# Editing a nanobody against an actinomycete thioesterase-like protein

The target is a fluoroacetyl-CoA-specific thioesterase-like domain-containing protein from Actinomycetes.

Target sequence: MTAPTTGTDLTALIGTTATVTHTVTAAEAASNWGNGLDVLATPVLLWLGEITAMKVLENDLPEGSMTLGLTHDSAHLAPTPVGETVTLTATLTAVEGSKLQFDVEGRDGQAVVLRGTHGRALVDRARFTARLAARPTS

Starting nanobody (both chains are numbered sequentially): EVQLVESGGGLVQAGGSLRLSCAASGSILLFYLMGWYRQAPGKQRVVVASIDVLGKTDYSNSVKGRFTISRDNAKNTVYLQMNSLKPEDTAVYYCWLLKMFLIEYWGQGTQVTVSS

Here is the predicted structure of the unmutated complex.
Amino acid sequence: MTAPTTGTDLTALIGTTATVTHTVTAAEAASNWGNGLDVLATPVLLWLGEITAMKVLENDLPEGSMTLGLTHDSAHLAPTPVGETVTLTATLTAVEGSKLQFDVEGRDGQAVVLRGTHGRALVDRARFTARLAARPTS
Amino acid sequence: EVQLVESGGGLVQAGGSLRLSCAASGSILLFYLMGWYRQAPGKQRVVVASIDVLGKTDYSNSVKGRFTISRDNAKNTVYLQMNSLKPEDTAVYYCWLLKMFLIEYWGQGTQVTVSS
Repeated sequence: MTAPTTGTDLTALIGTTATVTHTVTAAEAASNWGNGLDVLATPVLLWLGEITAMKVLENDLPEGSMTLGLTHDSAHLAPTPVGETVTLTATLTAVEGSKLQFDVEGRDGQAVVLRGTHGRALVDRARFTARLAARPTS
Repeated sequence: EVQLVESGGGLVQAGGSLRLSCAASGSILLFYLMGWYRQAPGKQRVVVASIDVLGKTDYSNSVKGRFTISRDNAKNTVYLQMNSLKPEDTAVYYCWLLKMFLIEYWGQGTQVTVSS
């Protein structure tokens, strides 16, 4: 993917943190992925981590840009039952060209439930969405 | 599985307004973007507007200032308010949703015709 024009120095934002608090719904339970457990599903927890990382730079990205998830190197350390609250924290730790690295931590009222790193790509939003429109339909 | 159902299309005079709606049935968990593309006769499908999971909007240059995208989280519905319509806006408008892992869902489309 082609990186947006680099008019904004995101390296100055290393250390910036965002937090998201979320109450687990029944729709988010692992039982909806076929395992029968009424606890927060791993894909949803990872998605909440991505949303939190997106918030870190929400107001600072170059005009017309967005970020996309590239990598996850983290562990889902403990279950969180439906109805309980998780808090996600993401911190920008590195900027290398269009690649952004975040530390991500999730906690519920009992424990750390997610810990690790998350990589994102800075991309031009119009170019990315235009590329998707040009894909063959199958 | 997500199904997207568009409504609100139709025939309108130039200068008029329409509001498109797209209701998502099923779960929109893991979504990144919802939005609207359009395809005019004989043309490629192009992006019109998008709104991300945080509510940040983006518009093509041809519709900025005239169209407004919004989302009602309680109804899993995205809207496109189209004001100051021009004949060039005539197209089939498709609702679109992008999830984590680049999984896409498309609506069946709703026709918008703007007469001069």

All structures and binding effects here are model predictions, so experiments might tell a different story.

## 1. L54F+E104D

L54F+E104D gives a much poorer predicted binder, with no reliable docking arrangement. In the parent, CDR2's Leu54 rests against target Met54, Lys55 and Glu58, while CDR3's Glu104 forms a salt bridge with target Arg135. Phenylalanine may be too bulky for the first site, or aspartate too short for the second, but this variant cannot separate them.

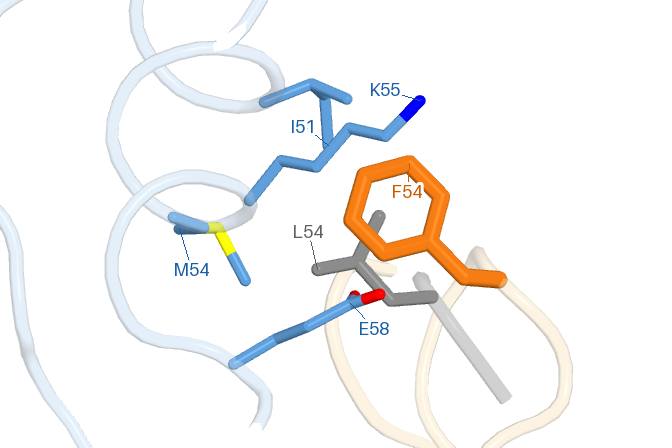
L54F beside target Met54, Lys55 and Glu58, with the old side chain in gray, the new one in orange and target residues in blue. The close-ups each come from a single predicted structure, whose polar contacts are dashed; a bond that most other predictions lack is treated as absent in the text.

## 2. L102F+E104S+Y105K

Together, the CDR3 edits L102F+E104S+Y105K are predicted to be helpful. Phe102 lies against target Phe128, as leucine did, Ser104 gives up the salt bridge to target Arg135, and position 105 has no stable contact before or after. An aromatic pairing might help, though no edit can be credited alone, and the salt bridge appears dispensable. This variant becomes the parent.

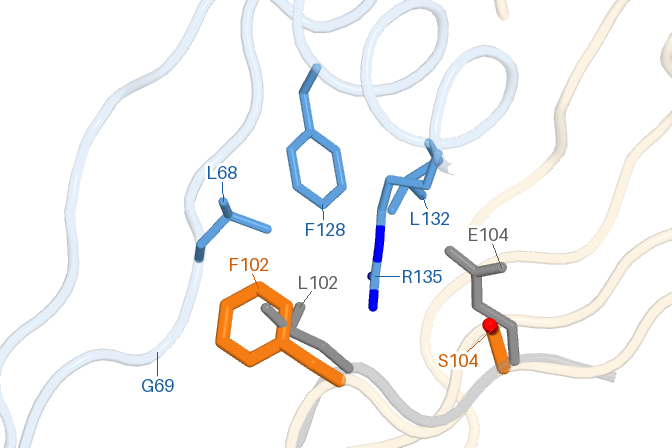
L102F and E104S near target Phe128, Leu132 and Arg135.

## 3. V53L+K56W

V53L+K56W is predicted to be very harmful, and the model cannot place the binder with confidence. The parent's Val53 sits against target Ile51 and Met54, and its Lys56 has a backbone hydrogen bond with target Arg125. Both replacements are larger, so crowding around CDR2 is a plausible cause.

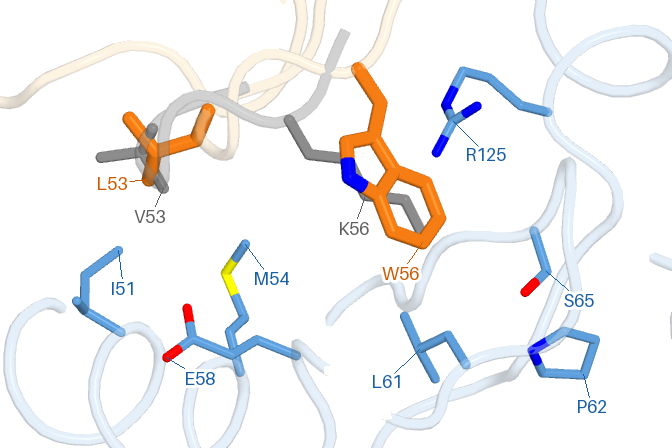
K56W and V53L with target Ile51, Met54 and Arg125.

## 4. L29R

The single edit L29R makes a poorer predicted binder. Leu29 in CDR1 covers target Glu28, Val44 and Trp47, whereas arginine hydrogen bonds to the backbone of target Ala27 and leans on target Trp33. Binder Trp106 also loses touch with target Ala133. In this parent, the new contacts apparently do not repay the lost hydrophobic packing.

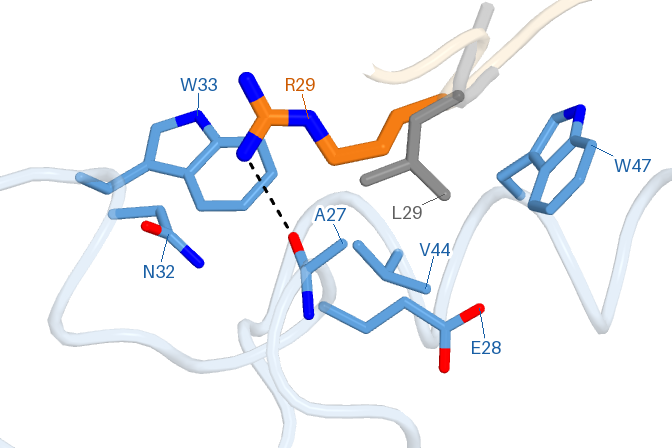
L29R among target Ala27, Glu28, Trp33, Val44 and Trp47.

## 5. L30G+L54F+K56S

With L30G+L54F+K56S, the variant is a far poorer predicted binder and has no dependable pose. Glycine removes the CDR1 side chain that fits against target Pro43, Val44 and Trp47, and it loosens the backbone. The other edits alter CDR2 residues that meet target Met54, Lys55, Glu58 and Arg125. L54F has now appeared in two heavy losses, although never alone.

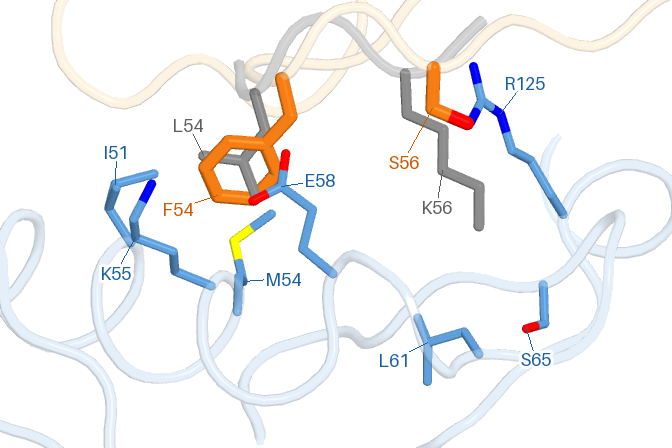
L54F and K56S near target Met54, Lys55, Glu58 and Arg125.

## 6. Y32E

Y32E is predicted to be harmful. Tyr32 in CDR1 lies against target Trp47, Glu50 and Met54 and hydrogen bonds to that Glu50. Glutamate replaces all this with a negative charge next to another. Binder Leu29, Phe31 and Tyr37 also lose contacts with target Glu28, Trp47 and Thr129, respectively. Lost packing and repulsion could both contribute in this parent.

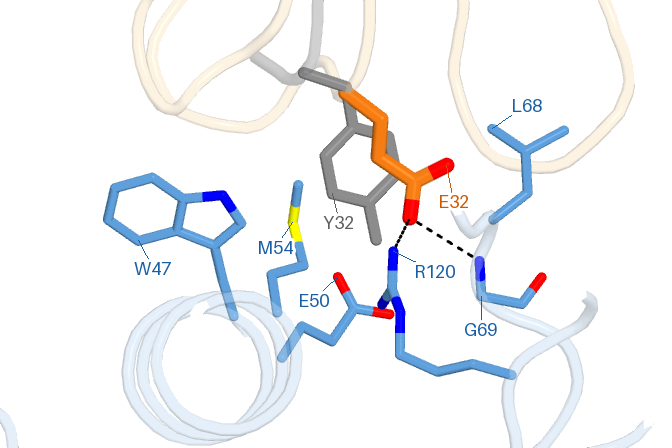
Y32E beside target Trp47, Glu50 and Met54.

## 7. L33D+S50Y+L54V

L33D+S50Y+L54V yields a much poorer predicted binder that settles into no trustworthy pose. Aspartate brings charge to where CDR1's Leu33 meets target Met66. Tyrosine replaces the small Ser50 of CDR2, which hydrogen bonds to target Arg125, and valine shortens the side chain facing target Met54, Lys55 and Glu58. Any of these could be responsible.

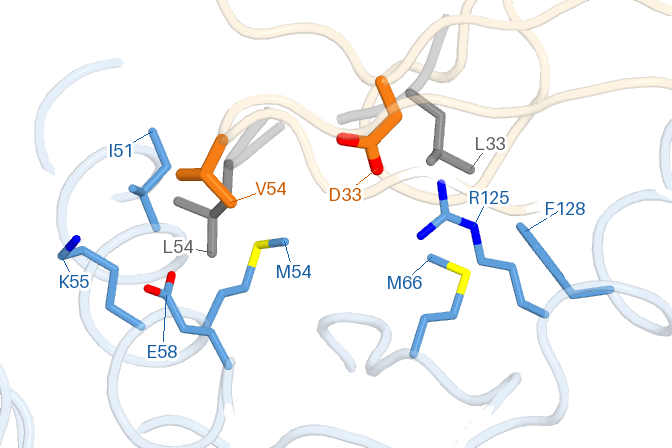
L54V and L33D, laid onto the parent's pose, near target Met54, Lys55, Glu58 and Met66.

## 8. Y32S+L33Q+D52L

The combination Y32S+L33Q+D52L is predicted to be strongly harmful, leaving the binder's placement uncertain. Serine removes the ring beside target Trp47, Glu50 and Met54, and glutamine makes the contact with target Met66 polar. Leucine cannot form the salt bridge that CDR2's Asp52 makes with target Arg125. The damage may well be cumulative.

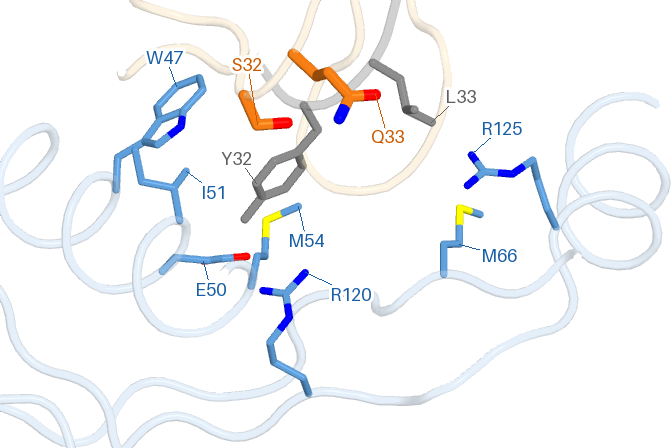
Y32S and L33Q with target Trp47, Glu50, Met54 and Met66.

## 9. S104L

S104L produces a better predicted binder. Ser104 has no lasting contact, while leucine reaches target Leu132, a natural hydrophobic partner. In the binder's framework, Arg45 gains hydrogen bonds to the backbone of target Ala133 and Arg135, and Val47 meets target Ala130. These gains seem to outweigh binder Tyr37 letting go of target Thr129, and binder Tyr32 of target Met54. The edit carries forward into the new parent.

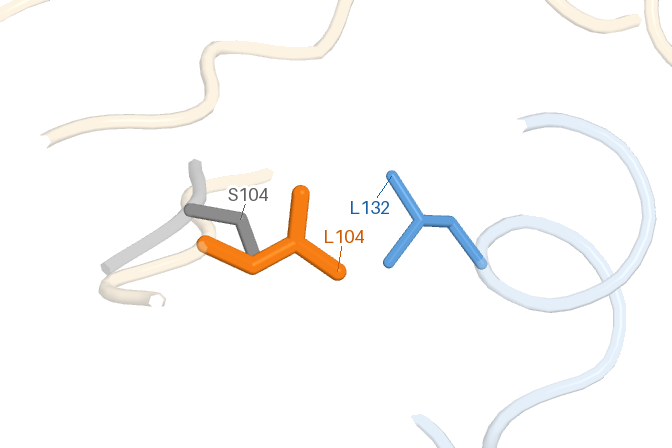
S104L next to target Leu132.

## 10. I51W+D52L

I51W+D52L is a far poorer predicted binder, for which no convincing pose emerges. Binder Ile51 only grazes target Arg125, but a tryptophan there could distort the base of CDR2. D52L again removes the salt bridge to that arginine. Both variants with this edit fare badly, which suggests that the charge matters without proving it.

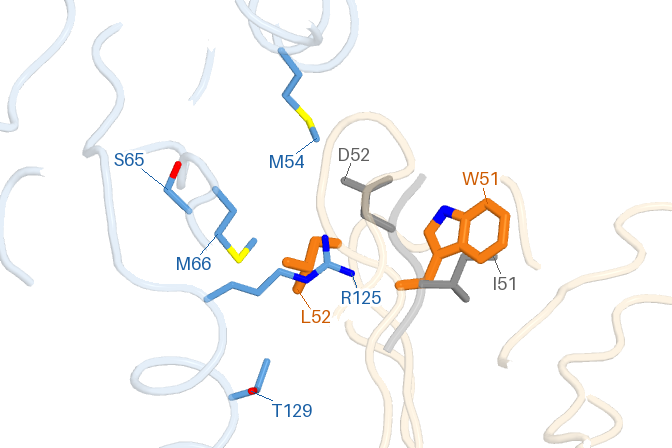
D52L and I51W, laid onto the parent's pose, near target Met66, Arg125 and Thr129.

## 11. M100R+F102L

M100R+F102L is predicted to be harmful. Met100 in CDR3 nestles among target Leu46, Trp47, Glu50 and His72. Arginine instead forms a salt bridge with that Glu50 and a hydrogen bond to His72. Binder Leu102 reaches target Phe128, where the parent's phenylalanine now only brushes target Gly69. Binder Leu30 and Trp106 lose target Pro43 and Leu132, respectively. The new polar bonds may be a poor trade for methionine's packing, though the second edit clouds that reading.

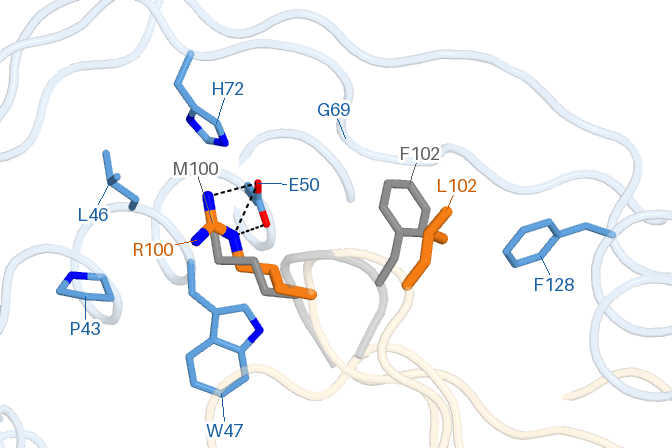
M100R and F102L with target Leu46, Trp47, Glu50, His72 and Phe128.

## 12. L33T+I51G+D52W

L33T+I51G+D52W makes a much poorer predicted binder. Binder positions 33 and 51 lose their faint contacts, and Trp52 spreads over target Met66, Arg125 and Thr129 in place of the salt bridge. Binder Asp58 picks up a salt bridge to target Arg125, but binder Ser50 loses its hydrogen bonds to it. Extra bulk seems a weak substitute for the original polar arrangement, and glycine may also destabilize CDR2.

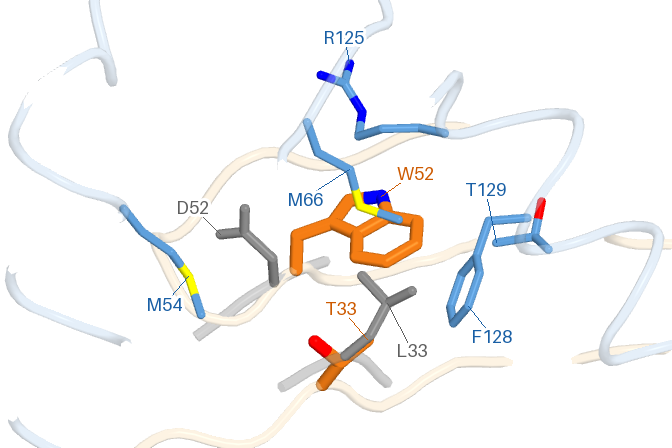
D52W and L33T near target Met66, Arg125 and Thr129.

## 13. L29R

On the current parent, L29R is predicted to be harmless, with about the same result as leucine. Here Leu29 rests only on target Glu28, and arginine keeps that contact while adding a salt bridge. Changes elsewhere are mixed: binder Tyr37 regains its hydrogen bond to target Thr129, while binder Met100 loses target His72. Leucine has less packing to surrender than in variant 4, which may explain the difference. The parent keeps Leu29.

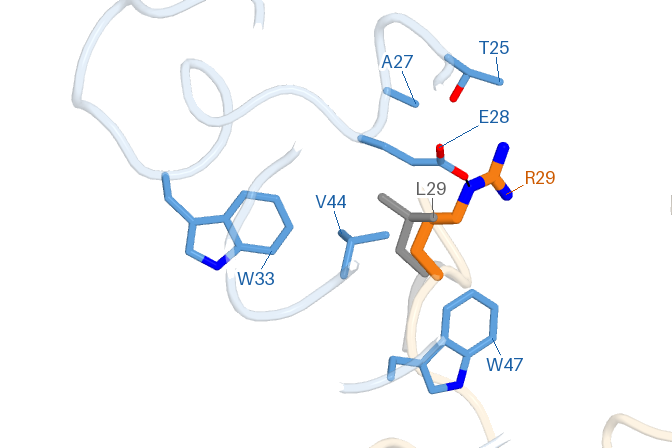
L29R with target Glu28, Val44 and Trp47.

## 14. L30F+Y32D+D58E

L30F+Y32D+D58E is predicted to be very harmful. Binder Phe30 keeps target Val44 and Trp47 but misses Pro43. Binder Asp32 swaps a hydrogen bond to target Glu50 for a like charge nearby, and CDR2's Glu58 lies against target Arg125 as aspartate did. Binder Lys99 gains a salt bridge to target Glu50, yet binder Phe31 loses its backbone hydrogen bond to target Trp47. A poorly seated CDR1 is one possible explanation.

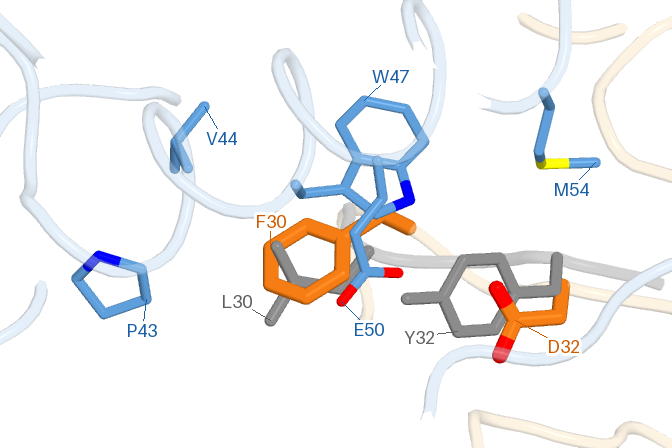
L30F and Y32D beside target Pro43, Val44, Trp47 and Glu50.

## 15. L30W+L33Y

L30W+L33Y gives a far poorer predicted binder. Binder Trp30 touches target Trp33, Val44 and Trp47 but not Pro43. Binder Tyr33 presses on target Met54, Met66 and Arg125 and hydrogen bonds to the backbone of target Thr67, much more than leucine does. However, the whole pose shifts, and binder Arg45 loses its hydrogen bonds to target Ala133 and Arg135. The larger rings probably make their contacts at the expense of the overall fit.

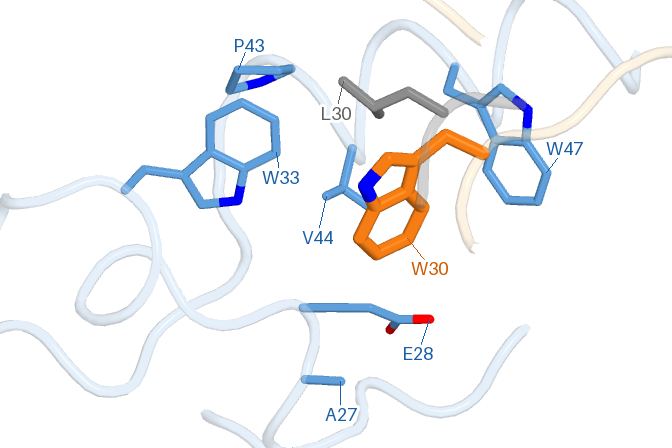
L30W among target Trp33, Pro43, Val44 and Trp47.

## 16. Y32E+F102S

Y32E+F102S is a better predicted binder and replaces the parent. Binder Glu32 gives up tyrosine's packing and hydrogen bond with target Glu50 and sits near its like charge. Binder Ser102 skims target Arg135, much as phenylalanine skimmed target Gly69, and binder Leu104 and Trp106 both leave target Leu132. These contacts do not explain the gain. Y32E alone is harmful in variant 6, so F102S or the changed parent may be what matters.

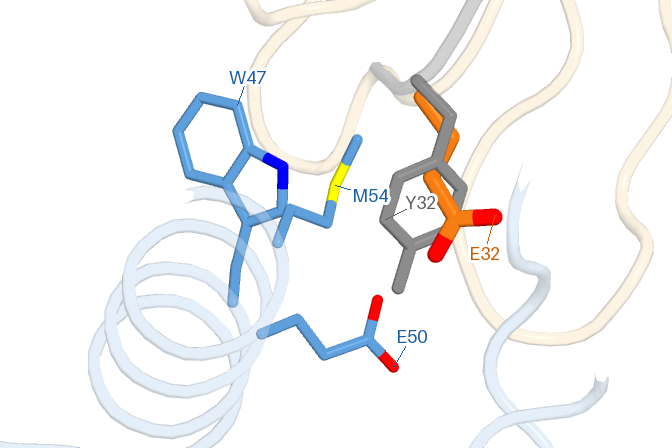
Y32E near target Trp47, Glu50 and Met54.

## What the predictions favor

The best design overall is variant 16, a far better predicted binder than the start, with a confidently modelled interface. Relative to the start it carries Y32E+L102S+E104L+Y105K.

Final nanobody: EVQLVESGGGLVQAGGSLRLSCAASGSILLFELMGWYRQAPGKQRVVVASIDVLGKTDYSNSVKGRFTISRDNAKNTVYLQMNSLKPEDTAVYYCWLLKMFSILKWGQGTQVTVSS

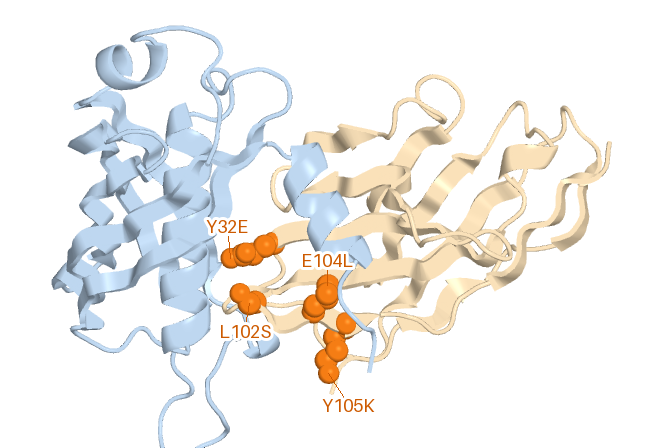
The final complex, with the target in pale blue, the binder in pale orange and side chains that differ from the start as orange spheres.

Around target Trp47, the predictions favor medium-sized hydrophobic side chains: binder Leu30 against target Pro43 and Val44, and binder Met100 against target Leu46, supported by the backbone hydrogen bond from binder Phe31. Binder position 29 suits leucine and tolerates arginine in one parent. Position 32 is unresolved, so its glutamate should not be read as a preference.

At target Arg125, they favor small polar and acidic partners, namely binder Ser50 and Asp52. Nearby, binder Val53 and Leu54 cover target Met54, and binder Leu33 meets target Met66 and Phe128. Every variant that alters CDR2 is a much poorer predicted binder, although each carries several edits.

Along target Phe128 to Thr137, they favor hydrophobic packing from binder Val47, Trp96, Leu98 and Trp106, with binder Tyr37 and Arg45 hydrogen bonding to the target backbone. Leucine over serine at binder position 104 is the only isolated improvement, and it ends up against target Arg135.

The edits to avoid, on these predictions, are glycine or large rings at binder position 30, added bulk in CDR2, loss of the binder's Asp52 charge and probably arginine at position 100. A new contact is worth little if it unseats those around it.